This site asks a binder to cover a small, chemically mixed surface, where aliphatic and aromatic side chains lie beside lysines, polar groups and exposed backbone. Burying the greasy parts generally pays, but burying a polar group without a partner costs energy. The target is a winged helix-turn-helix transcriptional regulator from Bacteroides, possibly a single domain of it, and the binder is a nanobody. All structures and outcomes here are model predictions, plausible but untested by experiment.

Target: MFTVIFKRGISIKNDTVNDTVNSKEQEVLNIIKQYPGLNSSKIAGLIGKSVPTAKRYLNSLVKLGLIEFRGAQKTGGYYLV

Starting nanobody: QVKLEESGGGLVQAGGSLRLSCAASGRIDGIFFIGWFRQTPGKERELVAAIILDNDRTHYADSVKGRFTISRDNAKSTVYLQMNSLKPEDTAVYYCAAWDDVREEYYWGPGTQVTVSS

Backbone model:
């Protein structure tokens, strides 16, 4: 079942996402897919978590290369890579 | 500060419908969304649905997609939750909530009980 998913750059296959992210990180990823450009505070509200908790999920997804932050810190937001 | 008051809760048979209302008064500038959370005893509150005030885009928990619809009366700052095809697992206290993403604060209504009998 596990499919090798190493492509150049980021891997965003279902198998990789299911293997490497927890259910709440998957929810964050889905929100960013639906609402590109939200900042961490807006995302925190939509997942019902504190801003620090949401930032931990976002940082994990950035480290995995699945999302990136674009723009200035106060006016920018998160996008799928 | 925004003030929220819910109405419309009650007892309903499985498969039935209810409509919850949330009257929002006071200052809503700075509020990112108004929405609904629900809580059963011994569990944390969970988001059910949200309407983003800038553009009226909607967000739903997976467990309610296709059954619940959130909407807004622009003239009266009232947010509605239409709940169709209700199941016993939808039984909970439903809270209207407003999220201020600048202050990072929720404002909560007092809650309204929804009970779905089989």
């Amino acid at each position: 079942m596990f499919t090798v998913i190493f492509k150049r750059g980021i891997s965003i296959k279902n198998d990789t996402v299911n293997d490497t992210v927890n259910s709440k990180e998957q929810e964050v990823l889905n929100i960013i897919k639906q609402y590109p450009g939200l900042n961490s505070s807006k995302i925190a509200g939509l997942i019902g978590k504190s801003v620090p908790t949401a930032k931990r999920y976002l940082n994990s997804l950035v480290k995995l290369g699945l999302i990136e932050f674009r723009g200035a810190q106060k006016t920018g937001g998160y996008y799928l890579v | 500060q925004v003030k929220l008051e819910e109405s419309g809760g009650g007892l309903v048979q499985a498969g039935g419908s209810l409509r919850l209302s949330c009257a929002a008064s006071g200052r809503i500038d700075g509020i990112f969304f108004i929405g609904w959370f629900r809580q059963t005893p011994g569990k944390e509150r969970e988001l059910v649905a949200a309407i983003i005030l800038d553009n009226d885009r909607t967000h739903y928990a997976d467990s309610v997609k296709g059954r619940f619809t959130i909407s807004r009366d622009n003239a009266k700052s009232t947010v509605y939750l239409q709940m169709n095809s209700l199941k016993p697992e939808d039984t909970a206290v439903y809270y209207c909530a407003a999220w201020d993403d600048v202050r990072e604060e929720y404002y909560w209504g007092p809650g309204t009980q929804v009970t779905v009998s089989s």

Numbering runs sequentially along each chain, not by an antibody scheme. Each design modifies the incumbent, the best design so far, and is compared with it.

## Design 1: positions 32, 101 and 102

Phe32Asn, Asp101Glu and Val102Met are made together. Phe32 in CDR1 rests on target Lys42 and Leu46. In CDR3, Asp101 hydrogen-bonds to target Ser41 and forms a salt bridge with Lys42, while Val102 has no lasting contact. The calculation strongly disfavors the set. No reliable pose emerges, so no single edit can be blamed.

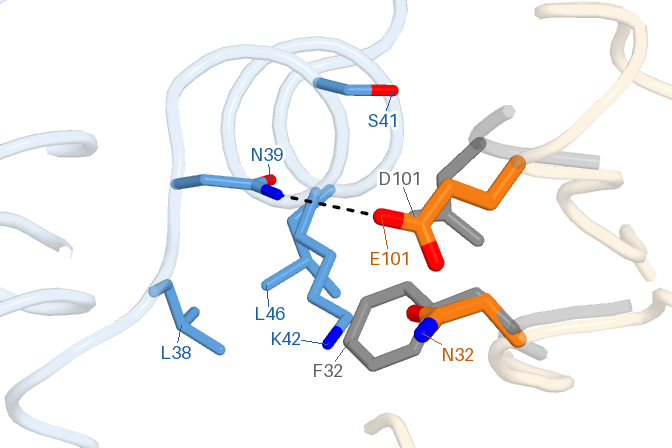
Asp101Glu and Phe32Asn near target Ser41, Lys42 and Leu46, with old side chains gray, new ones orange and target residues blue. Dashes in these pictures mark polar contacts in a single prediction; only those that persist from model to model count as bonds in the text.

## Design 2: position 32

Phe32Asp alone replaces the ring on target Lys42 and Leu46. Binding is predicted to weaken sharply, again without a dependable pose. A carboxylate might pair with lysine, but it probably cannot replace a ring covering leucine and the lysine's hydrocarbon stem.

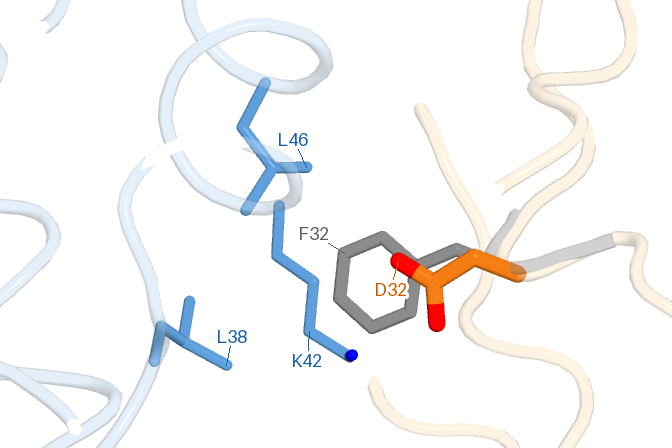
Phe32Asp, laid onto the earlier pose, beside target Leu38, Lys42 and Leu46.

## Design 3: position 32

Phe32Trp enlarges the ring that meets target Lys42 and Leu46. This is predicted to improve binding and becomes the incumbent. The indole keeps both contacts and reaches target Leu38, plausibly burying more nonpolar surface. Binder Phe37 also gains contact with target Ile47.

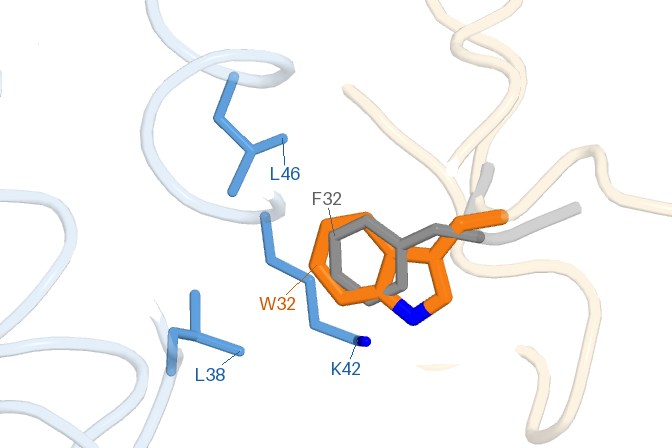
Phe32Trp with target Leu38, Lys42 and Leu46.

## Design 4: positions 57, 99 and 104

The edits are Arg57Ile, Trp99Gln and Glu104Asp. Arg57 in CDR2 lies against target Tyr35. In CDR3, Trp99 covers target Ser41, Gly45 and Val51 and hydrogen-bonds to the Ser41 backbone, and Glu104 touches Val51. Predicted binding is severely impaired. Ile57 meets Tyr35 and Leu46, but Gln99 and Asp104 only graze the target. Losing the indole is a plausible cause, though it is not isolated.

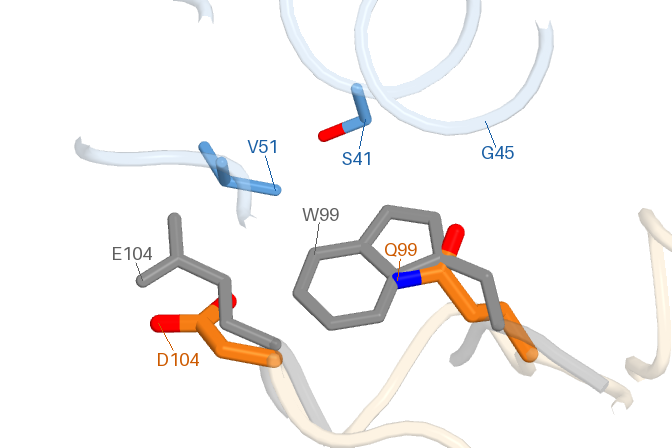
Trp99Gln and Glu104Asp near target Ser41, Gly45 and Val51, with the old binder laid onto the new pose.

## Design 5: position 59

His59Phe changes a CDR2 residue that touches target Ile31 and hydrogen-bonds to Gln34. The calculation favors it, and it is carried forward alongside Trp32. Phe59 gives up the hydrogen bond but nestles against target Gln34, Tyr35 and Leu46, a largely nonpolar patch that likely suits a less polar ring.

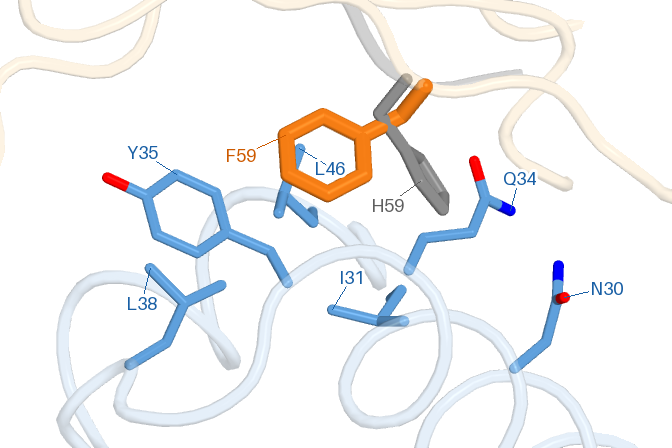
His59Phe among target Ile31, Gln34, Tyr35 and Leu46.

## Design 6: positions 57, 101 and 106

Arg57Leu, Asp101Asn and Tyr106Lys come together. Arg57 now bonds to the target's Gln34 backbone, and Asp101 pairs with Lys42. Tyr106 in CDR3 lies over target Gly45, Gly48 and Lys49, hydrogen-bonding to the backbone there. The combination is predicted to weaken binding. The Gln34 bond and the salt bridge go, and Lys106 keeps only Gly48 and Lys49. Any of these losses could contribute, as could placing lysine beside lysine.

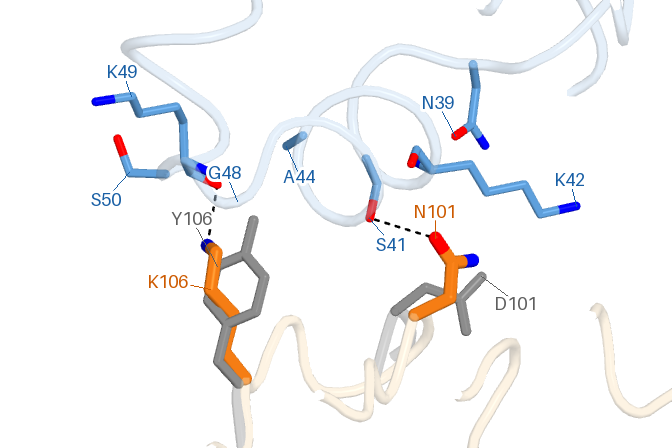
Tyr106Lys and Asp101Asn near target Ser41, Lys42, Gly48 and Lys49.

## Design 7: position 104

Glu104Thr shortens a side chain that leans on target Val51. Predicted binding is essentially unchanged, and the incumbent stays. Threonine still reaches Val51, suggesting that the negative charge adds little.

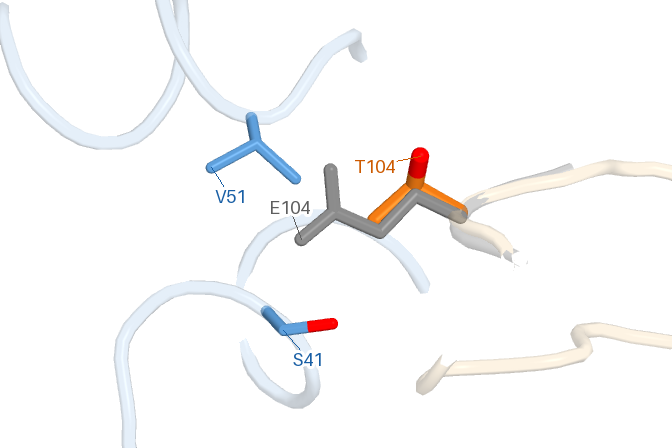
Glu104Thr beside target Ser41 and Val51.

## Design 8: position 57

Arg57His replaces the residue that bonds to the target's Gln34 backbone and rests on Tyr35. The calculation shows no real preference, so Arg57 remains. Histidine reproduces both interactions, which apparently do not require arginine.

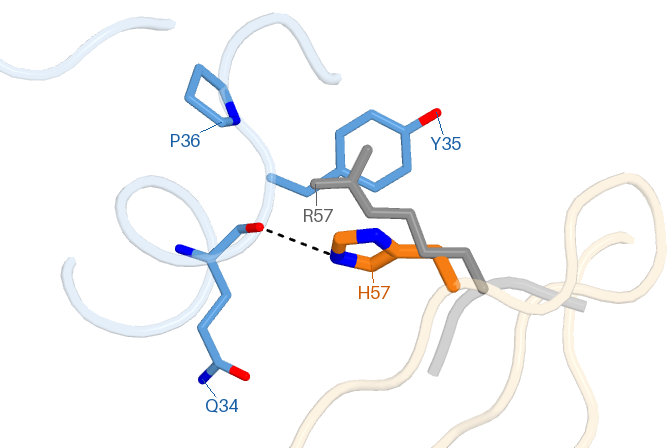
Arg57His with target Gln34, Tyr35 and Pro36.

## Design 9: positions 32, 57 and 104

Here the edits are Trp32Tyr, Arg57Ile and Glu104Asp. Trp32 spans target Leu38, Lys42 and Leu46, Arg57 engages Gln34 and Tyr35, and Glu104 touches Val51. The trio is heavily disfavored by the calculation. Tyr32 retains only Lys42 and Ile57 only Tyr35, while Asp104 adds a hydrogen bond to target Ser41. Uncovering the leucines may be costly, but the other edits also appeared in design 4 and cannot be cleared.

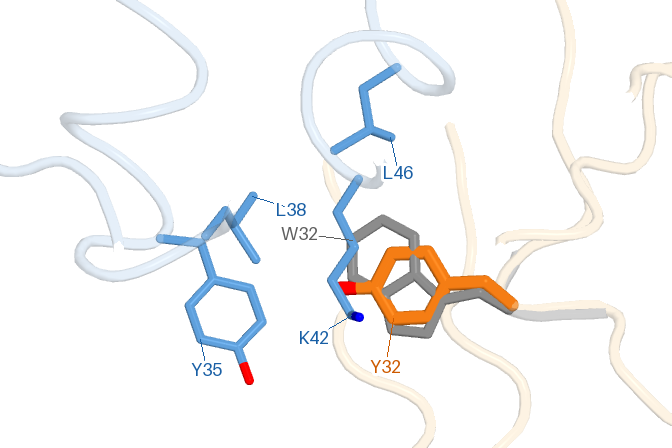
Trp32Tyr near target Tyr35, Leu38, Lys42 and Leu46.

## Design 10: position 59

Phe59Ser removes the ring set against target Gln34, Tyr35 and Leu46. A large drop in binding strength is predicted. Ser59 makes hydrogen bonds with Gln34 and Tyr35 but misses Leu46, and binder Phe37 loses target Leu46 and Ile47. The new bonds seem a poor exchange for that packing.

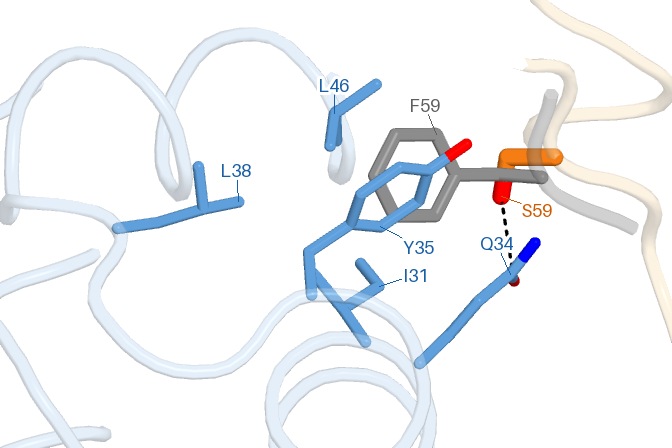
Phe59Ser among target Gln34, Tyr35 and Leu46.

## Design 11: position 33

Phe33Leu alters a CDR1 residue lying across target Gly45 and Leu46. This edit is predicted to impair binding greatly. Leucine keeps Leu46 but loses Gly45. Glycine leaves the helix backbone exposed, and a flat ring probably covers it better than a branched chain.

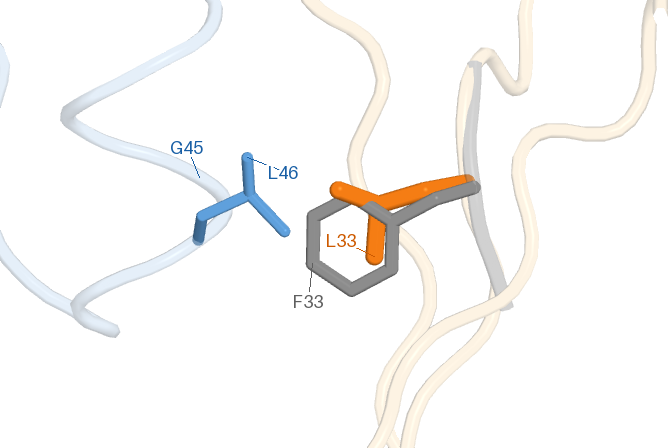
Phe33Leu over target Gly45 and Leu46.

## Design 12: positions 57, 59 and 104

Arg57Leu, Phe59Gln and Glu104Lys are combined. Arg57 and Phe59 both contact target Gln34 and Tyr35, Phe59 also reaches Leu46, and Glu104 meets Val51. Predicted binding holds roughly level, leaving the incumbent in place. Leu57 stays on Tyr35, and Lys104 shifts to target Ser41. Gln59 bonds to the target's Ile31 backbone and still reaches Leu46, so reach may matter more than aromaticity, although the other edits could mask a loss.

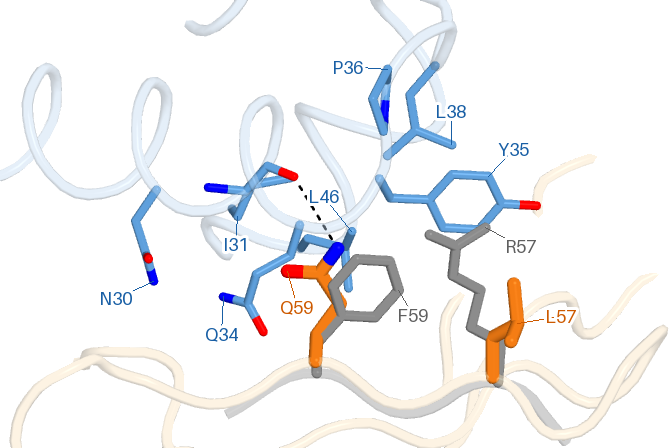
Phe59Gln and Arg57Leu near target Ile31, Gln34, Tyr35 and Leu46.

## Design 13: position 59

Phe59Trp puts a bigger ring where phenylalanine meets target Gln34, Tyr35 and Leu46. The calculation disfavors it by a wide margin. Trp59 touches target Ile31 and hydrogen-bonds to Gln34, but loses Tyr35 and Leu46, and several framework contacts rearrange. The indole is probably too bulky to sit where phenylalanine does.

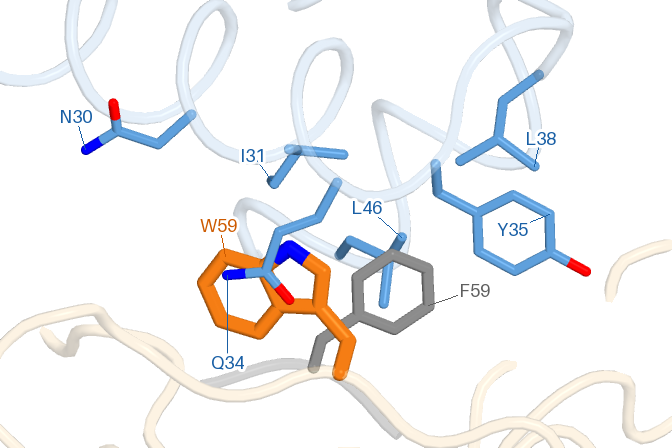
Phe59Trp among target Ile31, Gln34, Tyr35 and Leu46.

## Design 14: position 50

Ala50Tyr enlarges a CDR2 residue that just brushes target Leu46. Binding is predicted to weaken markedly. Tyr50 does contact Leu46, but binder Phe37 loses target Leu46 and Ile47, and binder Arg45 loses its backbone bond to target Lys24. The ring likely wedges the framework away.

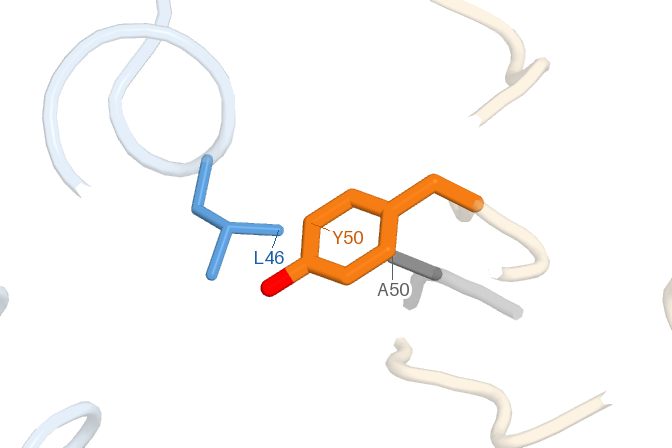
Ala50Tyr beside target Leu46.

## Design 15: positions 32, 104 and 106

Trp32Phe, Glu104Tyr and Tyr106His arrive together. Trp32 covers target Leu38, Lys42 and Leu46, Glu104 touches Val51, and Tyr106 lies along Gly45, Gly48 and Lys49. The set is predicted to strengthen binding and becomes the incumbent. Phe32 gives up Leu38, Tyr104 spans target Ser41 and Val51, and His106 keeps the same packing and a bond to the Gly45 backbone. Since Trp32 earlier beat phenylalanine, the gain plausibly comes from CDR3, but no edit is isolated.

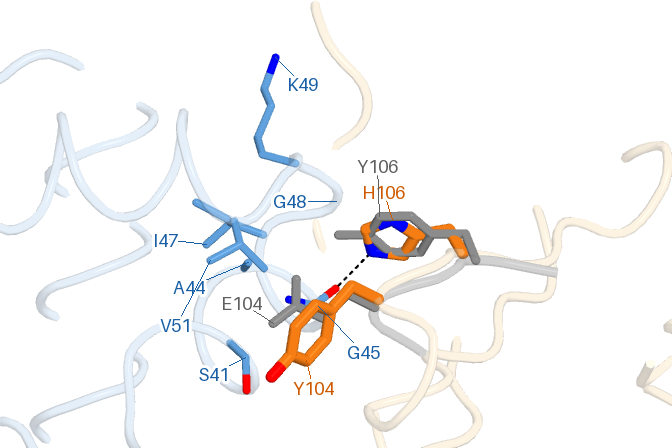
Tyr106His and Glu104Tyr near target Ser41, Gly45, Gly48, Lys49 and Val51.

## Design 16: position 57

Arg57Tyr puts a phenol where arginine engages target Tyr35 and the Gln34 backbone. The calculation is about indifferent, and Arg57 is retained. Tyrosine makes the same contacts, again suggesting that charge is dispensable here.

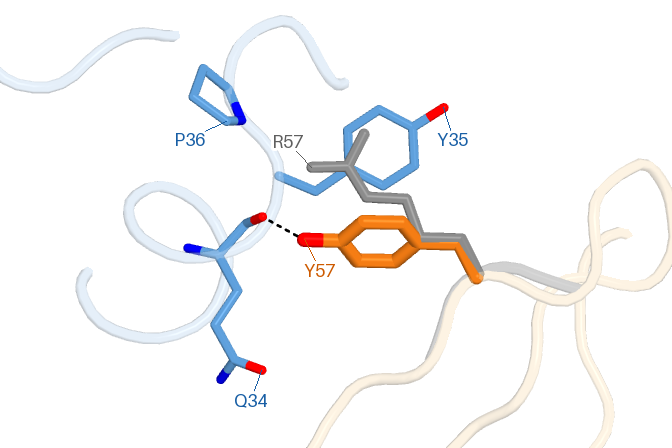
Arg57Tyr with target Gln34, Tyr35 and Pro36.

## Design 17: position 55

Asn55Ser trims a CDR2 residue that only skims target Tyr35. Predicted binding hardly moves, so the incumbent stands. Ser55 has no persistent contact, as fits a peripheral position. Binder Phe32 also loses target Leu46, a shift the local contacts do not explain.

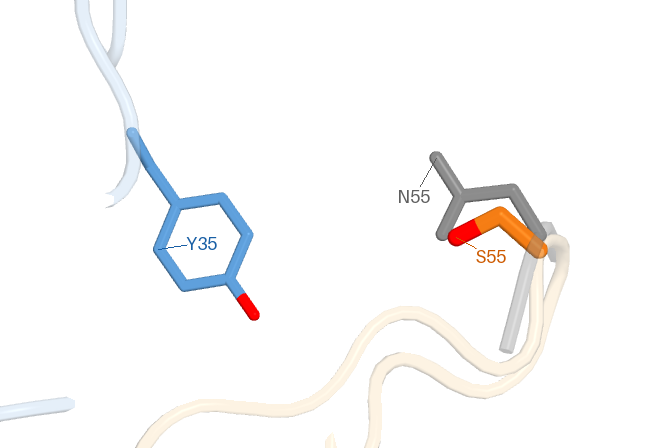
Asn55Ser near target Tyr35.

## What the target wants

The best overall is design 15, which differs from the start by His59Phe, Glu104Tyr and Tyr106His. The calculation strongly favors it over the starting nanobody and is confident in its interface.

Final nanobody: QVKLEESGGGLVQAGGSLRLSCAASGRIDGIFFIGWFRQTPGKERELVAAIILDNDRTFYADSVKGRFTISRDNAKSTVYLQMNSLKPEDTAVYYCAAWDDVRYEHYWGPGTQVTVSS

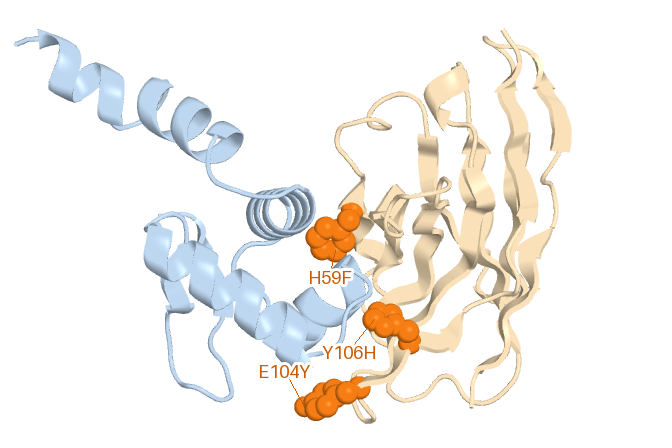
The final complex, target pale blue and binder pale orange, with side chains that differ from the start as orange spheres.

The predictions favor nonpolar cover around target Leu46: phenylalanine or tryptophan at binder position 32, phenylalanine at 33 and 59, and room for framework Phe37 and Leu47 to sit close. At 59, fit appears to matter more than bulk, and glutamine is tolerated in one combination.

In CDR3, the favored arrangement has Trp99 over target Ser41, Gly45 and Val51, Asp101 paired with target Lys42, Tyr104 on Ser41 and Val51, and His106 along the glycine-rich stretch. Support for these comes from contacts and combined edits only. Binder position 57 accepts arginine, histidine or tyrosine, each touching target Tyr35 and bonding to the Gln34 backbone, and position 55 seems to matter little.

The predictions argue against aspartate at binder position 32, leucine at 33, serine or tryptophan at 59, and a bulky ring at 50. More generally, they disfavor gaining a hydrogen bond or a local contact at the expense of the packing around target Leu46.